# Designing a nanobody against a ribonuclease P protein

The target is the ribonuclease P protein component from a Calditrichota bacterium.

Target sequence: MDNRPAKRFKLPRSIMIKKSGDIKYLLSRGKKISGPTVNLYLRTASEIGVAVLTPKRIGKAYQRNKMKRLIREIYRKNPTWFSGKKVIFLIKRLNADYAGLEREIGQMVQQR

Starting nanobody, numbered sequentially along the chain: EVQLVESGGGLVQAGGSLRLSCVASGIIDSDIYMAWYRQPPGNERDWVATIHRGVTNYADSVKGRFTVSRDNAKNTLYLQMNSLEPEDTATYYCWDLYRNIWGQGTLVTVSS

A model of the two together, with the target as the first chain:
């Protein structure tokens, strides 16, 4: 067991939205906020939750997985943007610019 | 392993005040996303308040009446509850997002 204290905290798997019915509901009934790289779908819920959707048309699997990791890291560093809510990030195109993505999403959350 | 223990609940008349405490067995500094939730009898758990890096958020139903705060030296999260209403009756839980740990809860009963 690694006894060194972790300086970086991971998102627990329990907050990842897994059921397709929950995802479909949020996409159809959630508040949509559109941006150049990503759309957000948000709703107030009894537990927080996050999903990152990367349609196959935006790129190859490794590129889509990189986008998922970047978006999850942005969520992990900014959880108060989504307090009390479930959120879906629907990725519309590849963009590996972390700082630009974080700024884009932060501005989108401010517009709510 | 970090544990969270809530205290300060009890019976109070409407219009009264209570201060809840959540003591952590480990460090809950400003980088740790902490939240209060409550579960009314027979209902789902509802988000109440969040604190992370000095940023606080509140559910609309408690805004202006409840204040979340943190004492890093004591590893303690607080919820100051003023102008209590019968609808505030619930078991109150504190939550550490990154460690995904909940306390056992403290019951607040507000009588009319």
């Amino acid at each position: 067991m690694d006894n060194r204290p972790a300086k970086r905290f991971k998102l627990p798997r329990s907050i990842m939205i897994k059921k397709s019915g929950d995802i479909k509901y949020l996409l159809s009934r959630g508040k949509k906020i559109s941006g150049p790289t990503v759309n957000l779908y948000l709703r107030t819920a009894s537990e927080i939750g996050v999903a990152v959707l990367t349609p196959k048309r935006i790129g190859k699997a490794y590129q889509r997985n990189k986008m998922k990791r970047l978006i999850r890291e942005i969520y992990r560093k900014n959880p108060t943007w989504f307090s009390g809510k479930k959120v879906i990030f629907l990725i519309k195109r590849l963009n590996a610019d972390y700082a630009g993505l974080e700024r884009e999403i932060g501005q989108m959350v401010q517009q709510r | 392993e970090v544990q969270l223990v809530e205290s300060g609940g009890g019976l109070v008349q409407a219009g009264g005040s209570l201060r809840l405490s959540c003591v952590a067995s480990g460090i809950i500094d400003s980088d740790i996303y902490m939240a209060w939730y409550r579960q009314p009898p027979g209902n789902e758990r509802d988000w109440v308040a969040t604190i992370h890096r000095g940023v606080t958020n509140y559910a609309d139903s408690v805004k202006g009446r409840f204040t979340v705060s943190r004492d890093n030296a004591k590893n303690t999260l607080y919820l100051q509850m003023n102008s209590l209403e019968p609808e505030d009756t619930a078991t109150y839980y504190c939550w550490d997002l990154y460690r995904n740990i909940w306390g056992q809860g403290t019951l607040v009963t507000v009588s009319s």

All structures and binding outcomes here are computed predictions, and none has been measured.

## 1. Position 32

What happens if the binder's Ile32, in CDR1, becomes Ser?

Result: The variant scores above the starting design and becomes the template, the running best on which swaps are made. Ile32 packs against target Phe9, whereas the smaller Ser only grazes target Arg8. Binder Asp31 takes over at Phe9, and binder Tyr33 gains a hydrogen bond to target Ser83. The loop may settle better, although binder Trp95 leaves target Ile15 and binder Tyr98 loses its hydrogen bond to the target's Arg76 backbone.

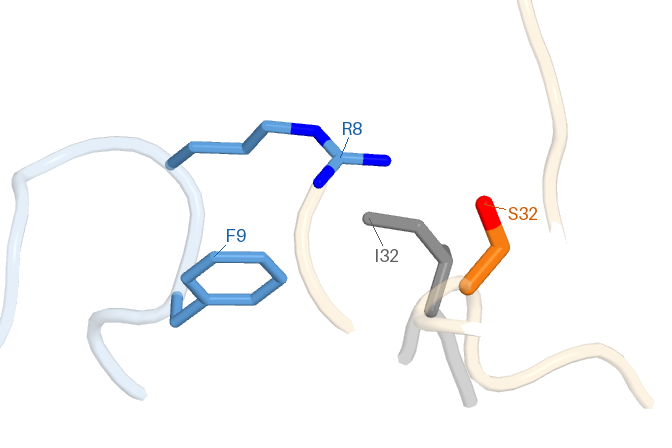
Ile32 to Ser, with the old side chain in gray, the new one in orange and target Arg8 and Phe9 in blue. These views use one predicted model apiece and draw its polar contacts as dashes; the text goes by what most predictions agree on, which may be fewer bonds.

## 2. Positions 56 and 98

How does the binder fare with Thr56 to Leu in CDR2 and Tyr98 to Phe in CDR3?

Result: It ranks higher, and both swaps enter the template. Neither residue at 56 holds a steady target contact. Tyr98 packs on target Phe9, while Phe also reaches target Lys10 and Arg76, perhaps fitting more snugly without the hydroxyl. The gain comes despite binder Arg99 nearing the like-charged target Arg8, and neither swap can be credited alone.

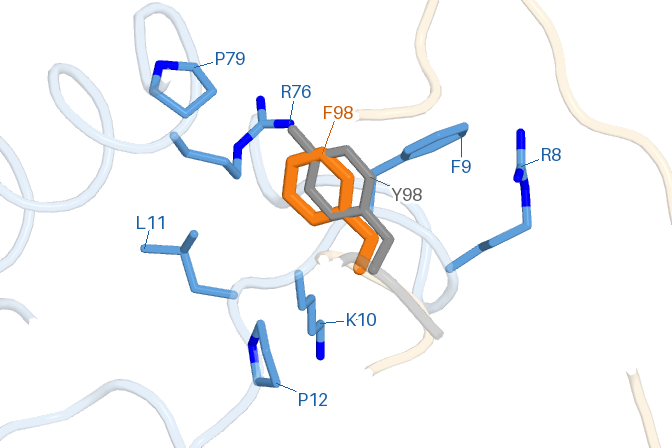
Tyr98 to Phe among target residues including Phe9, Lys10 and Arg76.

## 3. Positions 52 and 53

What about two swaps in CDR2, His52 to Asn and Arg53 to Glu?

Result: The pair scores far below the template and is dropped. Binder His52 packs on target Pro79 and Thr80, and binder Arg53 brushes target Lys77. Glu might seem a natural partner for that lysine, but the variant has no reliable predicted placement. Losing the histidine ring could matter, as could the charge reversal.

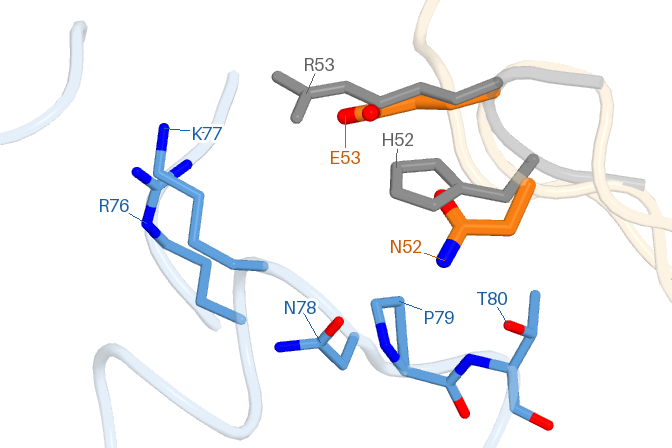
His52 to Asn and Arg53 to Glu, laid onto the template's pose near target Lys77, Pro79 and Thr80.

## 4. Position 98

Can Asn stand in for the binder's Phe98?

Result: The design ranks much lower, so Phe stays. Its ring lies against target Phe9, Lys10 and Arg76, while the Asn variant cannot be placed with confidence. A small polar amide probably cannot replace that broad nonpolar surface.

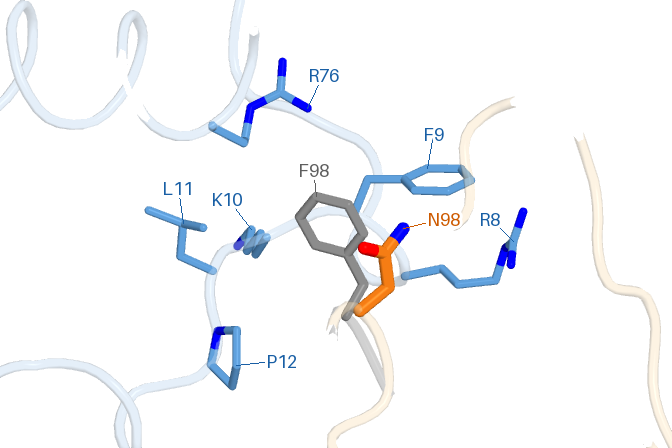
Phe98 to Asn, laid onto the template's pose beside target Phe9, Lys10 and Arg76.

## 5. Positions 31 and 33

Suppose CDR1 takes Asp31 to Val and Tyr33 to Phe. What follows?

Result: This variant falls far below the template in score and is set aside. Binder Asp31 packs on target Phe9, and binder Tyr33 rests on target Pro79 and Thr80 while hydrogen bonding to Ser83. The swaps remove a charge and a hydroxyl, and no dependable pose remains. Either loss could be responsible.

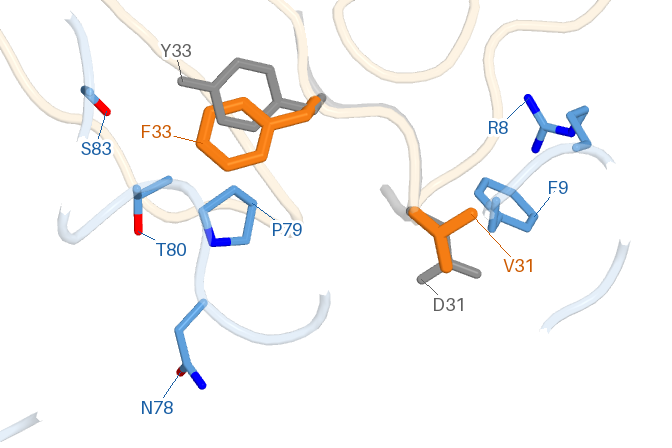
Asp31 to Val and Tyr33 to Phe, laid onto the template's pose with target Phe9, Pro79, Thr80 and Ser83.

## 6. Position 31

What does Asp31 to Asn do by itself?

Result: It ranks far lower, and Asp is kept. Asn is nearly the same shape, yet the binder's docking becomes uncertain. Packing on target Phe9 does not explain such sensitivity. The negative charge, which Val also lacks, may help beside this basic stretch of the target.

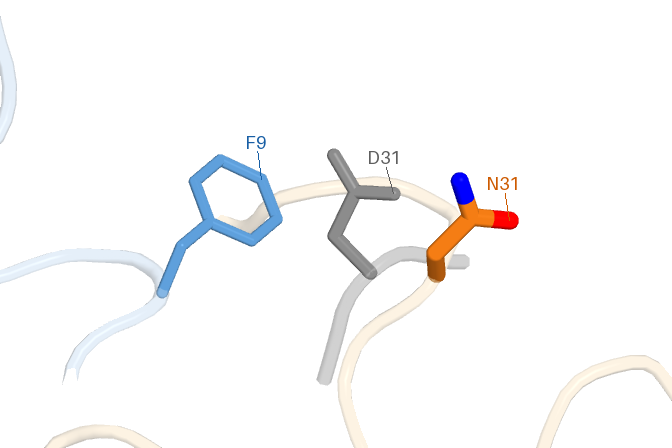
Asp31 to Asn next to target Phe9.

## 7. Position 57

How does Asn57 to Val, in CDR2, compare?

Result: The two designs score about level, and the template is unchanged. Binder Asn57 packs on target Ser83 in this template. Val packs on target Thr80 instead, and binder Thr50 gains a hydrogen bond to Ser83. This looks like an even trade.

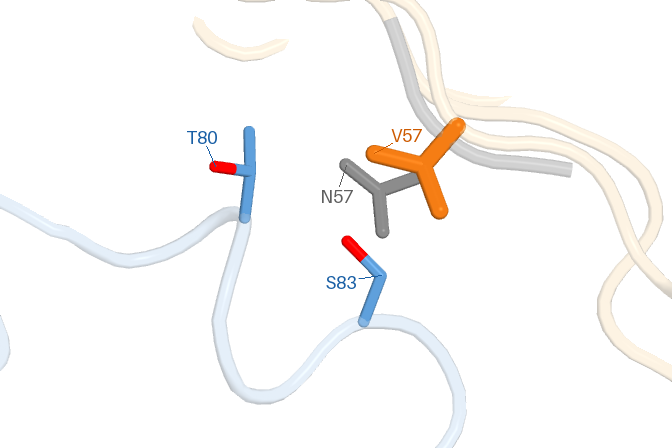
Asn57 to Val with target Thr80 and Ser83.

## 8. Position 29

What comes of Asp29 to Asn in CDR1?

Result: The variant scores far below the template and is discarded. Binder Asp29 forms a salt bridge with target Arg8, which neutral Asn cannot make, and the predicted pose becomes unreliable. The cause may be that particular pairing or a more general loss of negative charge from the loop.

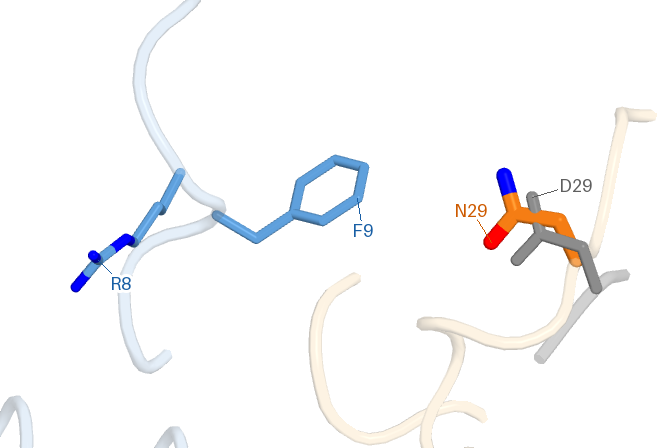
Asp29 to Asn near target Arg8 and Phe9.

## 9. Position 50

What if Thr50, in CDR2, loses its side chain and becomes Gly?

Result: The design ranks far higher and is the new template. Thr50 only skims target Thr80 and Ser83, and Gly makes no steady contact, so the changes appear elsewhere. Binder Arg45, in the framework, gains hydrogen bonds with target Ser46 involving backbone atoms. Binder Asp29 gives up its salt bridge to target Arg8 and replaces binder Asp31 against target Phe9, while binder His52 leaves target Thr80.

Removing the side chain plausibly lets the nanobody reseat itself. The salt bridge is evidently dispensable in this pose.

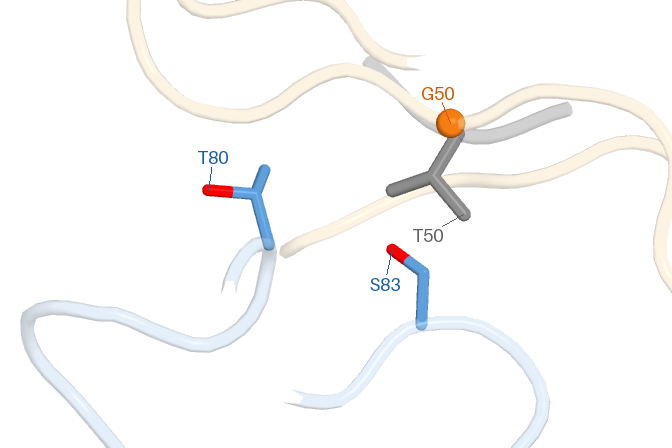
Thr50 to Gly facing target Thr80 and Ser83.

## 10. Position 55

Does Val55 to Ile, in CDR2, make a difference?

Result: The ranking hardly moves, and Val remains. Both side chains pack on target Thr80, so the extra carbon seems to find nothing more to cover.

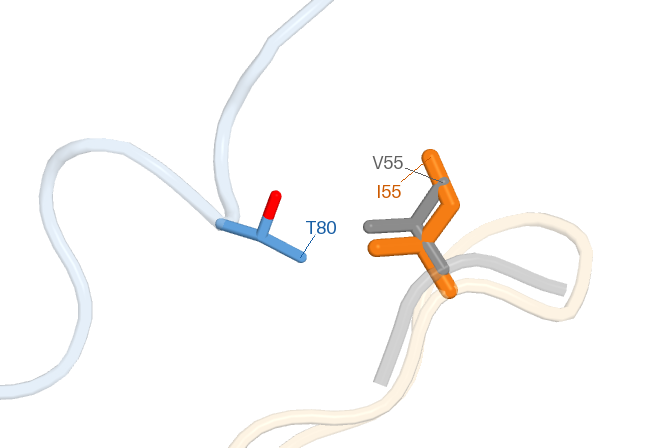
Val55 to Ile against target Thr80.

## 11. Positions 33 and 98

Where does the binder rank with Tyr33 to Asp and Phe98 to Met?

Result: It ranks far lower, and neither swap is kept. Tyr33 contacts target Pro79, Thr80 and Ser83, and Phe98 packs on target Phe9 and Arg76. Without the two rings, no convincing complex is predicted. Short, charged Asp and flexible Met are probably poor substitutes for flat surfaces, though their effects cannot be separated.

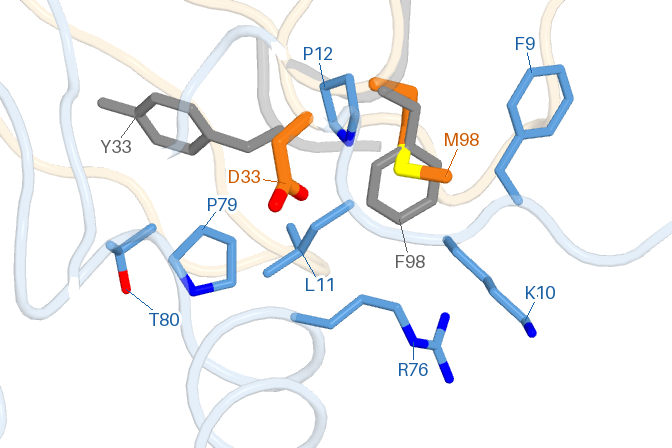
Tyr33 to Asp and Phe98 to Met, laid onto the template's pose near target Phe9, Arg76, Pro79 and Thr80.

## 12. Position 57

What is the effect of Asn57 to Glu?

Result: Glu scores far below Asn, which stays. In the current template, binder Asn57 hydrogen bonds to target Ser83 and the backbone of Thr80, whereas Glu makes only glancing contact with them. Since Val was tolerated in the earlier template, added length or charge may matter more than the lost bonds alone.

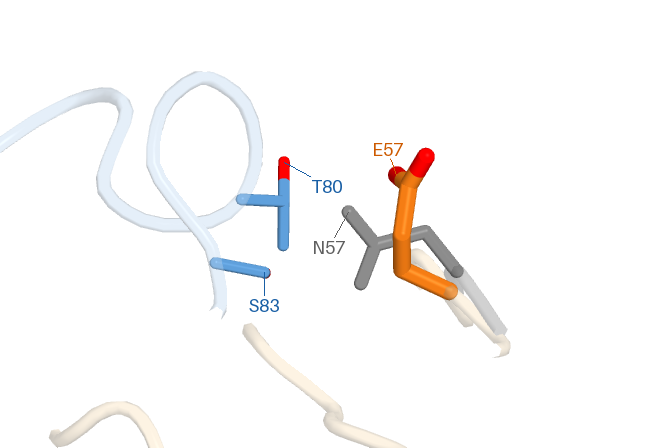
Asn57 to Glu beside target Thr80 and Ser83.

## 13. Position 52

How does a larger ring fare, with His52 to Tyr?

Result: The variant ranks lower, so the template keeps His. Binder His52 packs on target Pro79. Tyr retains this, adds packing on target Lys77 and hydrogen bonds to the target's Arg76 backbone. However, binder Glu44 and Arg45 lose their hydrogen bonds to target Ser46. The bulkier ring may tilt the nanobody, gaining local contacts at the expense of distant ones.

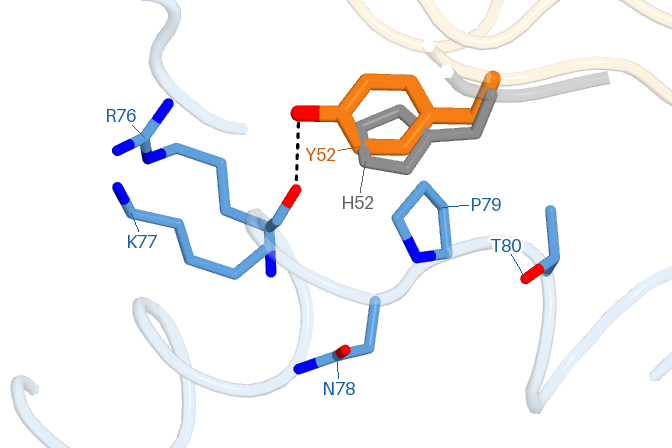
His52 to Tyr with target Arg76, Lys77 and Pro79.

## 14. Position 99

What happens with Arg99 to Trp in CDR3?

Result: It scores about the same as the template and is not carried forward. Both residues pack on target Phe9, suggesting that a large side chain can serve here with or without a positive charge.

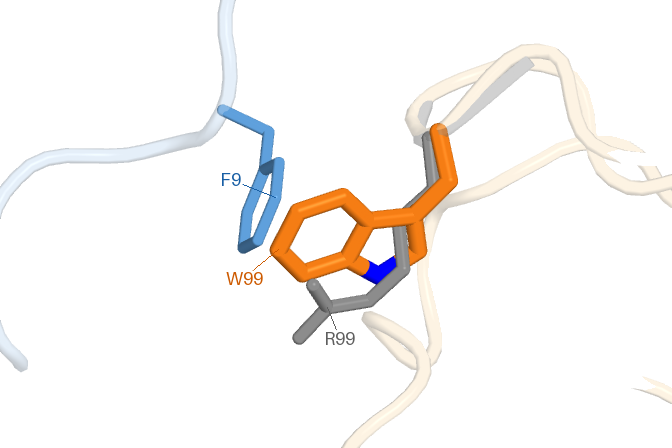
Arg99 to Trp against target Phe9.

## 15. Positions 57 and 99

What do Asn57 to Asp and Arg99 to Pro do together?

Result: The pair scores below the template and is left behind. Asp57 keeps the hydrogen bond to target Ser83 but loses the one to the Thr80 backbone, perhaps because it lacks Asn's donor group. Pro99 leaves target Phe9 and only brushes Pro12 and Ser14. Binder Phe98 gains packing on target Lys10 and Leu11, while binder Leu97 loses Leu11. Either swap could account for the decline.

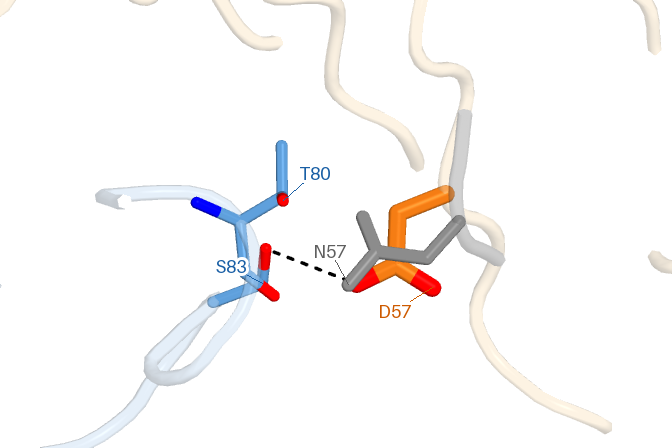
Asn57 to Asp with target Thr80 and Ser83.

## 16. Position 33

How does the binder respond to Tyr33 to Pro?

Result: Its rank drops sharply, and Tyr is retained. The variant has no trustworthy pose. Pro can supply neither the aromatic face against target Pro79 and Thr80 nor the hydroxyl for Ser83, and it may distort CDR1. The Phe and Asp variants, though each carried a second swap, also fit a need for both ring and hydroxyl.

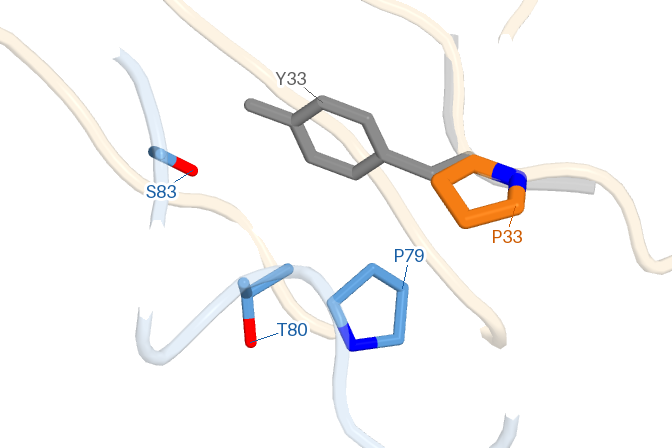
Tyr33 to Pro, laid onto the template's pose by target Pro79, Thr80 and Ser83.

## 17. Positions 97 and 99

What if CDR3 takes both Leu97 to Lys and Arg99 to Lys?

Result: The design scores far below the template, which stands. Binder Leu97 packs on target Leu11 and Ile15, and Arg99 on target Phe9. With the lysines, the binder's position is uncertain. A charge in Leu97's hydrophobic site is the likelier problem, since position 99 tolerates Trp, but neither swap is tested alone.

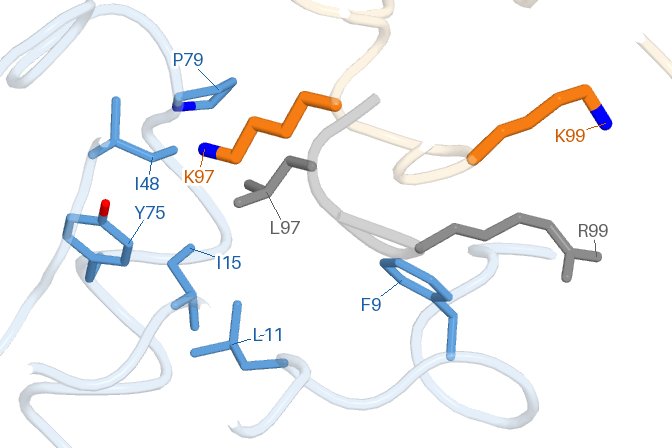
Leu97 to Lys and Arg99 to Lys near target Phe9, Leu11 and Ile15.

## What this target wants

The best design is the template from step 9, carrying Ile32 to Ser, Thr50 to Gly, Thr56 to Leu and Tyr98 to Phe. It ranks far higher than the start, with a confidently predicted interface.

Final sequence: EVQLVESGGGLVQAGGSLRLSCVASGIIDSDSYMAWYRQPPGNERDWVAGIHRGVLNYADSVKGRFTVSRDNAKNTLYLQMNSLEPEDTATYYCWDLFRNIWGQGTLVTVSS

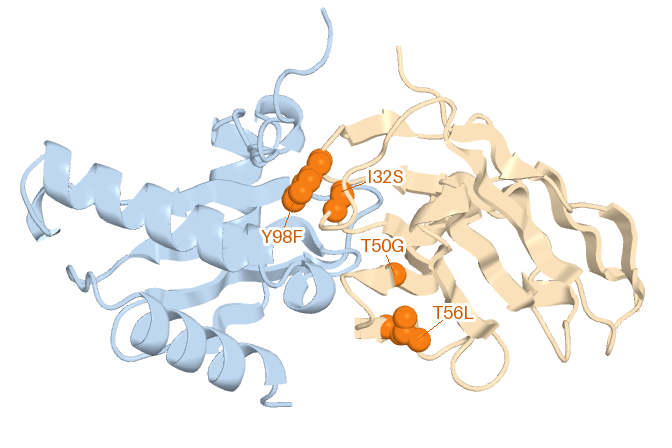
The final complex, with the target in pale blue, the binder in pale orange and the side chains that differ from the start as orange spheres.

Around target Phe9, Leu11 and Ile15, the predictions favor an aromatic ring at binder position 98, hydrophobic Leu97 and a large side chain at 99. Binder Trp95 packs on target Ile48, and binder Asn100 packs on target Pro12 and Ile15 and hydrogen bonds to Ser14, though neither position is varied.

Along target Pro79, Thr80 and Ser83, they favor binder Tyr33, His52, Val or Ile at 55, a neutral residue at 57 and the room left by Gly50. The framework contributes too, with Trp47 on target Ser83 and Gly84, and Glu44 and Arg45 bonded to target Ser46. In CDR1, small Ser32 and the aspartates at 29 and 31 are preferred.

The predictions argue against neutralizing those aspartates, replacing Tyr33, putting a small polar residue at 98, enlarging 52 to Tyr or placing Glu at 57. Paired swaps also cast doubt on Asp at 57 and Lys at 97.